Our target was an Ig-like domain-containing protein from Mycobacteriales.

Target sequence: MRSLTKLAGAAFVGITAATMSIVGAGTASAVDYPAPVPVDPAAFLQGDVAYFSTGAANCSITPAGVVGCDLPGGEYLTQIPFAPVVYDVAIDVPWFPAHPTFGIGGPRGRAGSTPLGGSLSYGGATCYIGFKGSLNCSSMGHSFTVWTPYMTLS

The binder was a nanobody, and this was its starting sequence: QVQLQESGGGLVQTGGSLRLSCKASGRTFDIYAMAWSRQAPGKQREFVASIFLSPGFTYYSGSVKGRFTVSRDNAKETVYLQMNDLKPEDSAVYYCAALTALSSRPWPDTIVYWGRGTQVTVSS

Computed backbone of the complex, before any changes:
């Protein structure tokens, strides 16, 4: 029932290769969000782990597609009664939704890492900056969205 | 090592209720979350509900939200799943899981411990 197929993977196909044909008609109307431009994961690697930062998050992606972010300003989880504030999030096992880890195991990112300016795909995970600067990550059939001061999980 | 023991499954009629229990033993202080999953014949194991042990908040799959409640004993070693308004689609083996994290560079490895499961059968 979601009208959101625009974001379910196929909708994020980059426009870069075909954008000349889109300049006229397929620039996907100003109200549609174009797919984020793919970025080269090599620019983010420290060893075999990709690290990136946003205004709200310091994140990592492993070669196995484990995604983790530190959220130093905190994010409200409106899906939970009383909207608790959490300071981290991970996608780490395929049968369990995105979830906070409450600092257990240590930091998930490195402050001051390369800023994320497009769509980063690595290890089977994808993170990108979307609507109004939101951070959107998916992996293993799970996802989270950070749109400060809120986060949603699935 | 963590050992998990589920109990409380059984046969119940549509609209009925059951309460599942999961007792954890062993090295339990490393557990940061306990979860319930379920698996029906021919289907993949699916997430049902979880409780994060500090600060104790809960999270539910959409298919059970509003009908199921996960809670924890103050002793911190037993987690419950109260299942209300049961439907035939809820019939499955229910598994308790404990999520732990081990520090490793550069991030923790997540280790999941599973119970043996308890059968829930909801008849029409």
């Amino acid at each position: 029932m979601r009208s959101l197929t625009k974001l379910a993977g196929a909708a994020f196909v980059g426009i870069t290769a075909a954008t000349m044909s889109i300049v006229g008609a397929g620039t996907a109307s100003a109200v549609d969000y174009p797919a984020p431009v793919p970025v080269d994961p090599a620019a983010f690697l420290q060893g075999d782990v990709a690290y990136f930062s946003t205004g709200a998050a310091n994140c990592s992606i492993t070669p196995a597609g484990v995604v983790g972010c530190d959220l130093p300003g905190g994010e409200y989880l409106t899906q939970i009664p009383f909207a608790p504030v959490v300071y981290d999030v991970a996608i780490d096992v395929p049968w369990f939704p995105a979830h906070p880890t409450f600092g257990i195991g240590g930091p998930r990112g490195r402050a001051g890492s390369t800023p994320l300016g497009g769509s980063l795909s690595y290890g089977g995970a994808t993170c990108y900056i979307g609507f109004k600067g939101s951070l959107n990550c998916s992996s293993m059939g799970h996802s989270f969205t950070v749109w400060t001061p809120y986060m949603t999980l699935s | 090592q963590v050992q998990l023991q589920e109990s409380g499954g059984g046969l119940v009629q549509t609209g009925g209720s059951l309460r599942l229990s999961c007792k954890a033993s062993g090295r339990t202080f490393d557990i940061y979350a306990m979860a319930w999953s379920r698996q029906a014949p021919g289907k993949q194991r699916e997430f049902v509900a979880s409780i994060f042990l500090s600060p104790g908040f809960t999270y539910y799959s959409g298919s059970v939200k509003g009908r199921f409640t996960v809670s924890r004993d103050n002793a911190k070693e037993t987690v419950y799943l109260q299942m209300n308004d049961l439907k035939p689609e809820d019939s499955a083996v229910y598994y308790c899981a404990a999520l732990t994290a081990l520090s490793s560079r550069p991030w923790p490895d997540t280790i999941v411990y599973w119970g043996r499961g308890t059968q829930v059968t909801v008849s029409s």

The site lay mostly on the target's loops, with some strand residues alongside. Its main stretch, Asp92 to Arg108, mixed aromatic rings and prolines with a few polar side chains. Both chains are numbered sequentially, not by an antibody scheme, and every mutation belongs to the binder. All structures and binding effects here were predicted by computer, not measured in a laboratory.

## Design 1: L99I

L99I scored about level with the starting design, which remained the running best. In CDR3, leucine lay against the target's Phe96, and isoleucine reached Trp95 as well. However, the binder's Ala35 lost Phe96, and its Phe57 lost Leu77 and Pro100, perhaps cancelling the gain.

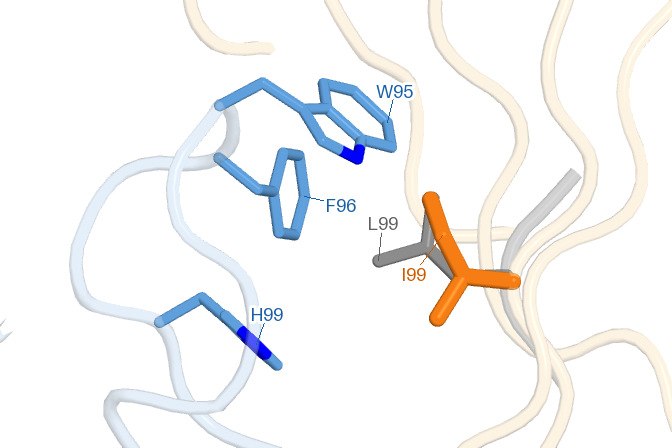
L99I beside the target's Trp95, Phe96 and His99, with the old side chain gray, the new one orange and target residues blue. These views use one predicted model apiece and draw its polar contacts as dashes; the text counts only contacts that most of the models share.

## Design 2: P108V

P108V was predicted to bind about as well as the running best and was not kept. The CDR3 proline rested against the target's Gly105 and Arg108, whereas valine only grazed Thr62 and Val66. The binder's Phe57 again lost Leu77 and Pro100. Those contacts seemed to matter little here.

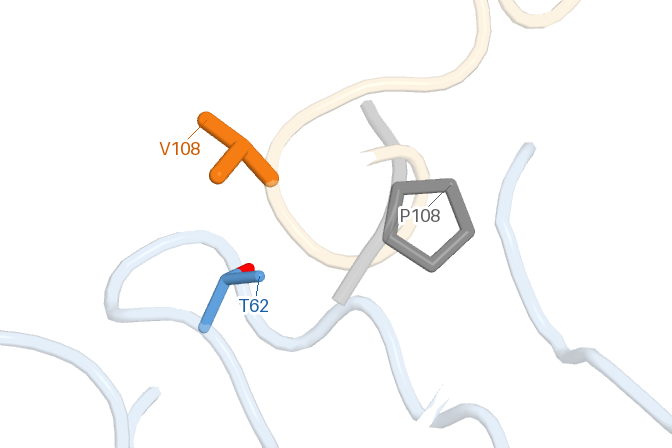
P108V near the target's Thr62, with the old binder laid onto the new pose.

## Design 3: F52K+T110E

F52K+T110E scored below the running best. Phe52, in CDR2, had nestled among the target's Phe96, His99, Pro100 and Phe102, while Thr110, in CDR3, hydrogen-bonded to its Asp92. The variant could not be placed reliably. Lysine among rings and glutamate beside an aspartate were both plausible liabilities.

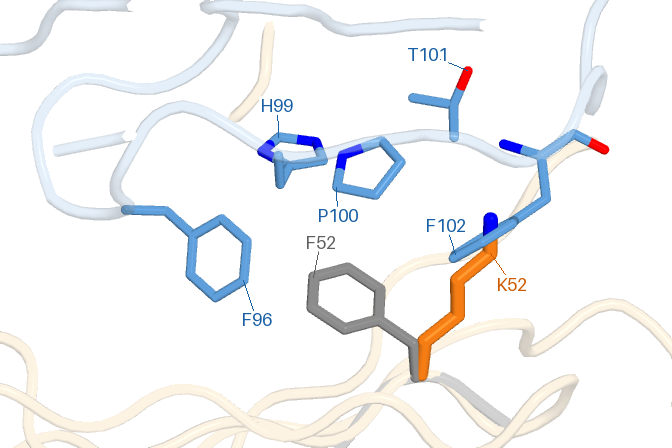
F52K laid onto the earlier design's pose, among the target's Phe96, His99, Pro100 and Phe102.

## Design 4: F52I

F52I was inferior by the score, and its binding pose was uncertain. Isoleucine kept the position hydrophobic, but probably could not reproduce the flat face that phenylalanine offered the target's cluster of rings.

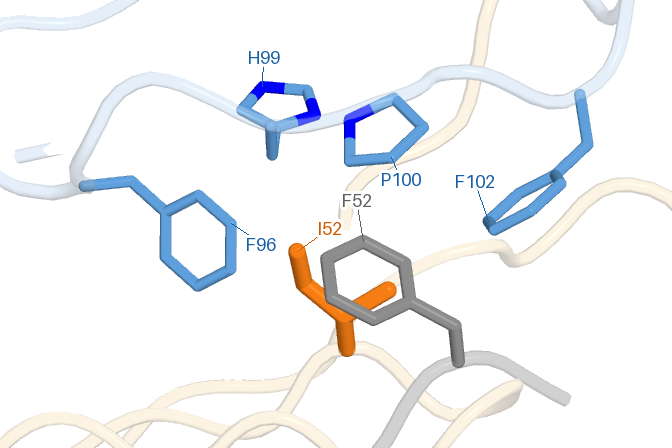
F52I with the target's Phe96, His99, Pro100 and Phe102.

## Design 5: F29S

F29S was predicted to bind better and became the running best. Neither phenylalanine nor serine at this CDR1 position touched the target consistently, so the contacts did not explain the gain.

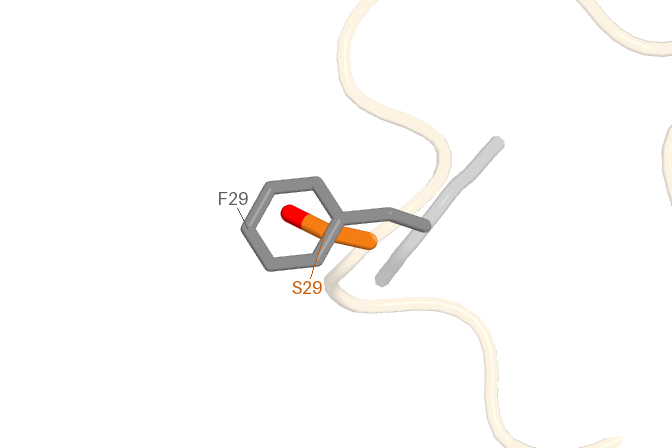
F29S, with no target residue close enough to be drawn.

## Design 6: Y32F

Y32F scored above the running best and was carried forward. Both rings at this CDR1 position lay against the target's His99, Thr101 and Ile104. Tyrosine's hydroxyl had shown no hydrogen bond to the target, so removing it may have avoided burying an unpaired polar group.

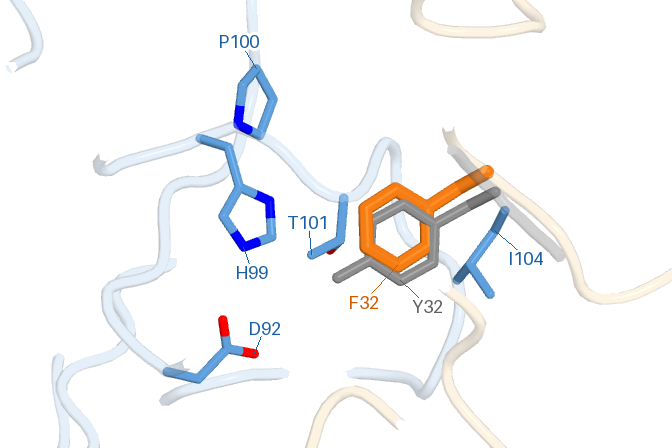
Y32F beside the target's His99, Thr101 and Ile104.

## Design 7: L99W

L99W was predicted to destabilize the complex severely. Leucine had sat against the target's Phe96, but tryptophan yielded no trustworthy pose. Since isoleucine had been tolerated, the much larger indole probably did not fit.

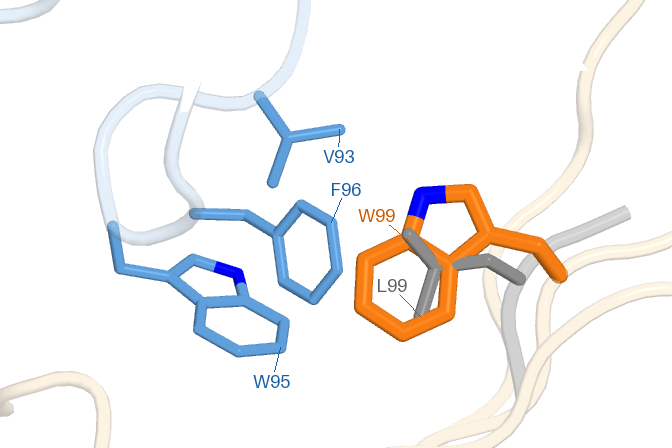
L99W laid onto the earlier design's pose, near the target's Val93, Trp95 and Phe96.

## Design 8: F57T+Y59F

F57T+Y59F scored far below the running best. In CDR2, Phe57 had covered the target's Leu77, Ile80, Pro84 and Phe102, and Tyr59 had touched its Pro97. The variant's placement was unresolved. Threonine offered that greasy patch much less surface, but the loss of tyrosine's hydroxyl could also have contributed.

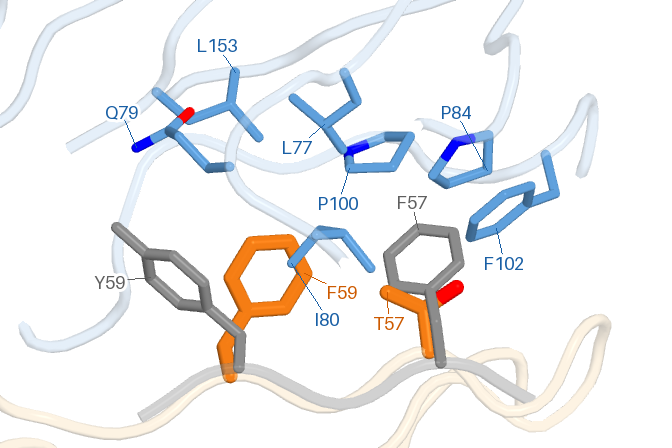
F57T+Y59F near the target's Leu77, Ile80, Pro84, Phe102 and Leu153.

## Design 9: F52L

F52L was predicted to bind far worse, with no dependable pose. Like isoleucine, leucine apparently could not replace the ring between the target's Phe96 and Phe102. Being hydrophobic did not seem to be enough.

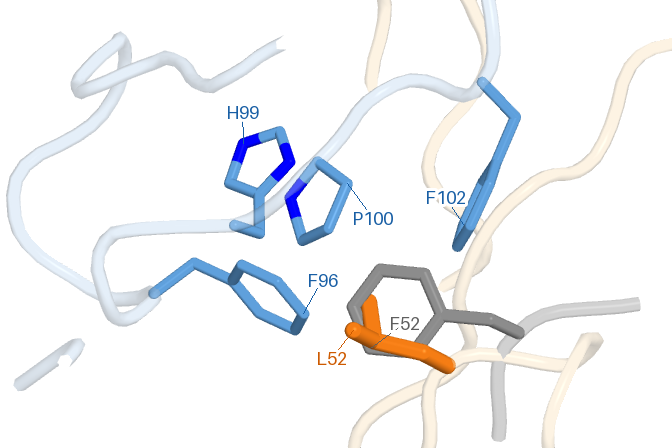
F52L with the target's Phe96, His99, Pro100 and Phe102.

## Design 10: S54R+P55G

S54R+P55G was superior by the score and became the running best. In CDR2, Ser54 had only brushed the target's Phe102, whereas arginine lay against both Phe102 and Ile104. Glycine gave up most of proline's contact with Phe102. Arginine's long chain may have covered this hydrophobic surface while glycine loosened the turn, but neither was tested alone.

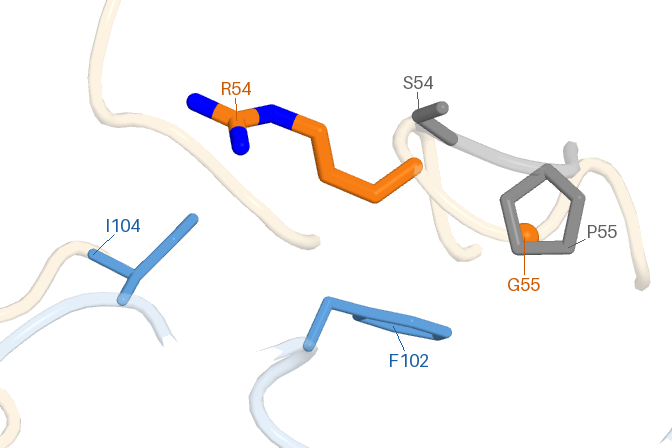
S54R+P55G beside the target's Phe102 and Ile104.

## Design 11: F52Y

F52Y scored below the running best. Tyrosine kept phenylalanine's contacts with the target's Phe96, His99, Pro100 and Phe102, so no lost partner explained the drop. The added hydroxyl may have been crowded or left unpaired in this largely nonpolar pocket.

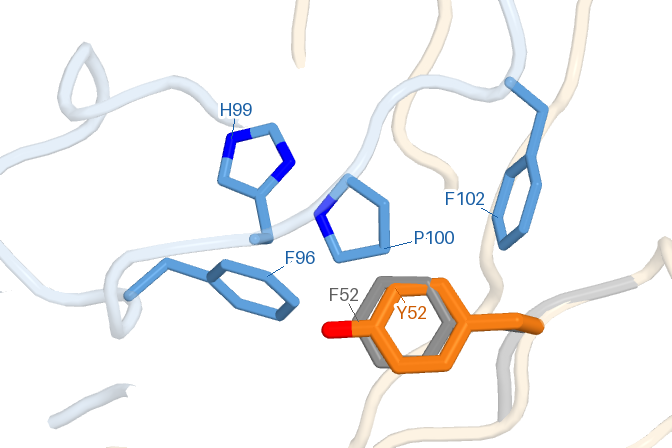
F52Y among the target's Phe96, His99, Pro100 and Phe102.

## Design 12: F32R+T110L

F32R+T110L was far inferior by the score and could not be docked with confidence. The binder's Phe32 had met the target's His99, Thr101 and Ile104, while its Thr110 had hydrogen-bonded to Asp92 and touched Val93. Arginine replaced a ring with a charge, and leucine lacked threonine's hydroxyl. Either could have been responsible.

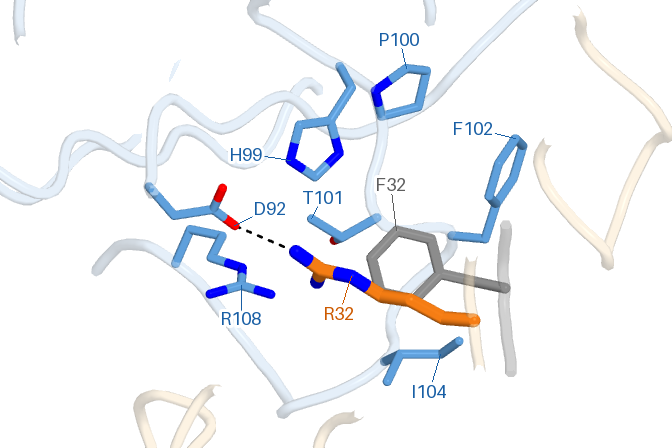
F32R near the target's Asp92, His99, Thr101 and Ile104.

## Design 13: F57M+S103Q

F57M+S103Q was predicted to bind much worse. Methionine retained the target's Leu77, Ile80, Pro84 and Phe102 but lost Val86. In CDR3, glutamine made fuller contact with the target's Gly105 than serine had, and elsewhere the binder's Ser37 lost Trp95. Poorer coverage by methionine was plausible, though the pairing left the cause open.

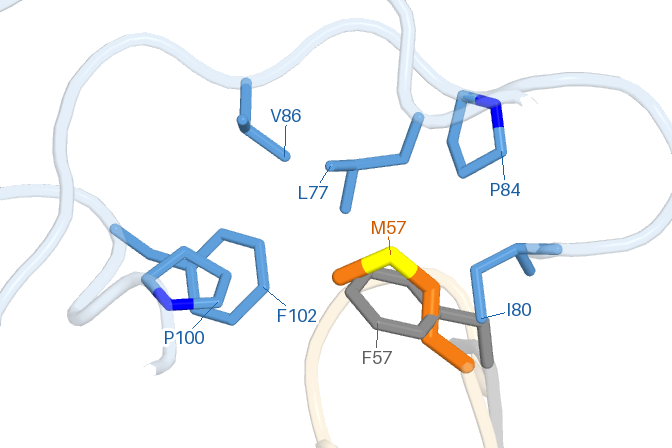
F57M with the target's Leu77, Ile80, Pro84, Val86 and Phe102.

## Design 14: R54S+W107P

R54S+W107P scored about the same as the running best and was not adopted. Serine at 54 kept the target's Phe102 but lost Ile104. In CDR3, Trp107 had touched the target's Val49 and hydrogen-bonded to Ser60. Proline gave up that bond but fitted against Val49, Ser60, Thr62 and Arg108. The mutations may have offset each other, or both mattered little.

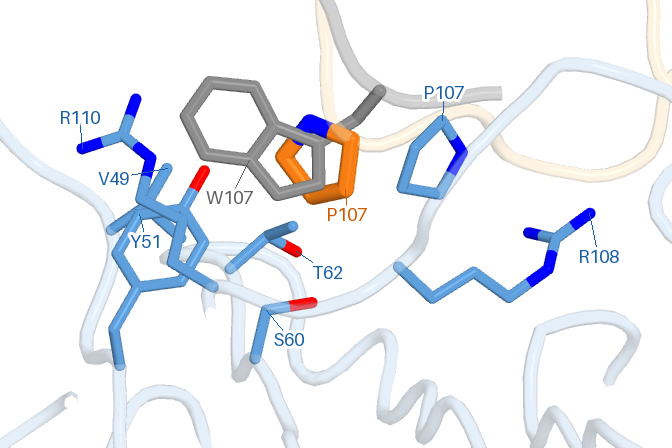
W107P near the target's Val49, Ser60, Thr62 and Arg108.

## Design 15: S103Y

S103Y left predicted binding essentially unchanged and was set aside. Tyrosine, like serine, only skimmed the target's Gly105, so the extra bulk appeared to find nothing useful to cover.

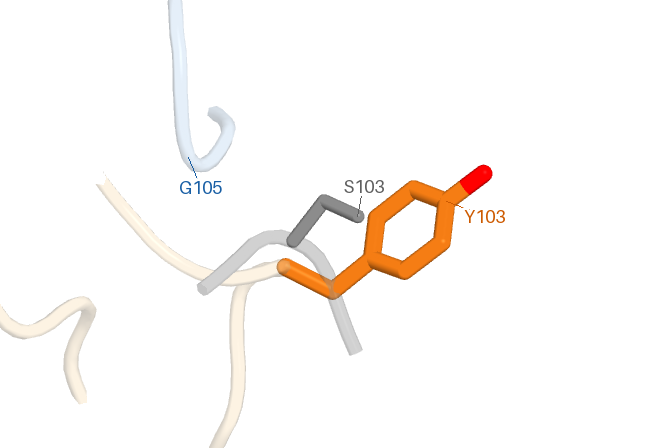
S103Y near the target's Gly105.

## Design 16: I31V+W107P

I31V+W107P scored far above the running best and replaced it. Neither residue at 31, in CDR1, held a steady contact with the target. Pro107 again traded tryptophan's hydrogen bond for a fit against the target's Val49, Ser60, Thr62 and Arg108, and may have stiffened CDR3. Unlike design 14, this one retained the binder's Arg54. That difference, or an indirect effect of Val31, might explain the contrast, so proline alone could not be credited.

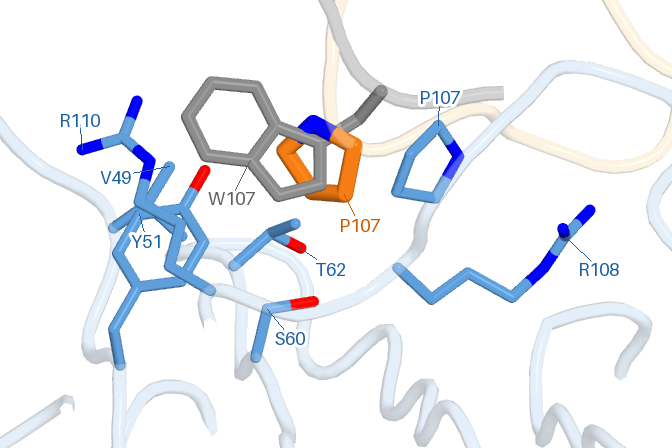
W107P near the target's Val49, Ser60, Thr62 and Arg108.

## Design 17: L99M+T110H

L99M+T110H was predicted to destabilize the complex greatly, and its pose was unreliable. The binder's Leu99 had touched the target's Phe96. Its Thr110 had touched Val93 and hydrogen-bonded to Asp92 through both side chain and backbone. Bulkier histidine may have disrupted that arrangement, although flexible methionine could not be ruled out.

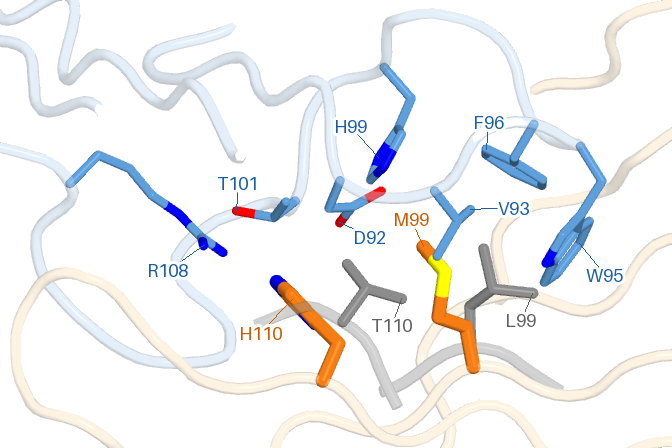
L99M+T110H near the target's Asp92, Val93, Trp95 and Phe96.

## Design 18: F57I

F57I was inferior by the score. Isoleucine kept the target's Ile80, Pro84 and Phe102 but lost Leu77 and Val86, and the binder's Thr110 lost its backbone hydrogen bond to Asp92. The shorter side chain seemed unable to span the patch as the ring had.

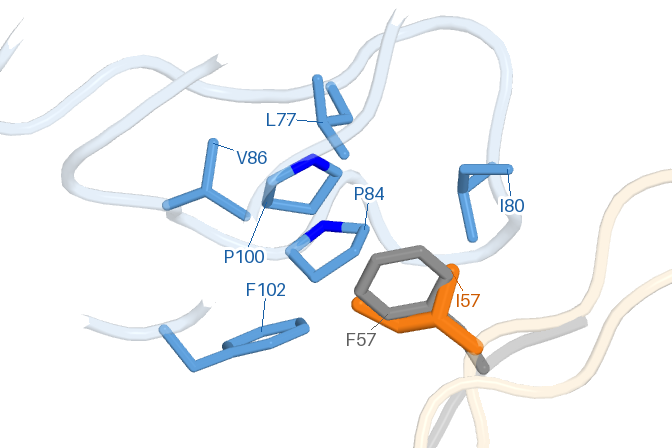
F57I with the target's Leu77, Ile80, Pro84, Val86 and Phe102.

## What the predictions favored

The best overall was design 16, carrying F29S+I31V+Y32F+S54R+P55G+W107P. It had a confidently modelled interface and was predicted to bind far better than the start.

Final sequence: QVQLQESGGGLVQTGGSLRLSCKASGRTSDVFAMAWSRQAPGKQREFVASIFLRGGFTYYSGSVKGRFTVSRDNAKETVYLQMNDLKPEDSAVYYCAALTALSSRPPPDTIVYWGRGTQVTVSS

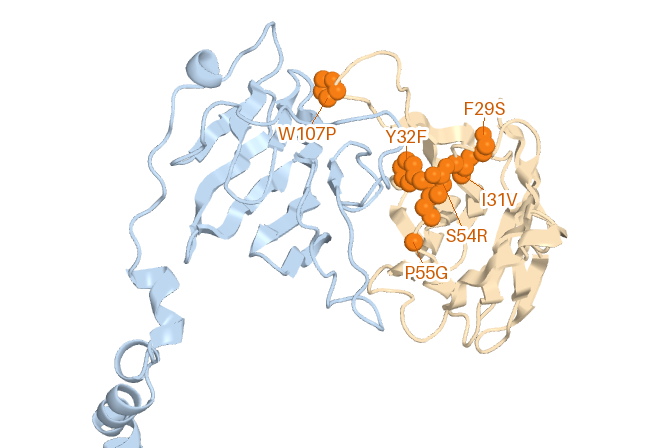
The final complex, with the target pale blue, the binder pale orange and side chains that differ from the start as orange spheres.

The predictions favored nonpolar rings against this target's loops. The clearest case was the binder's Phe52, between the target's Phe96 and Phe102, where even tyrosine fell short. Phenylalanine also did best at binder position 57, across the patch from Leu77 to Val86, and at 32, beside His99 and Ile104. Position 99 suited leucine or isoleucine against the target's Phe96. Around these, binder framework residues including Phe47 and Trp114 met the target's Trp95, though they were never varied.

Binder Thr110 supplied hydrogen bonds to the target's Asp92, and every design replacing it scored lower, though always with a second mutation. Arg54 with Gly55, and Pro107 with Val31, were favored as pairs. Ser29 helped without steady target contact, while positions 103 and 108 tolerated the single substitutions tried.

The predictions argued against aliphatic replacements for the rings at 52 and 57, added hydroxyls at 32 and 52, and tryptophan's bulk at 99. Less certainly, they disfavored charges at 32 and 52, and giving up the small, hydrogen-bonding threonine at 110.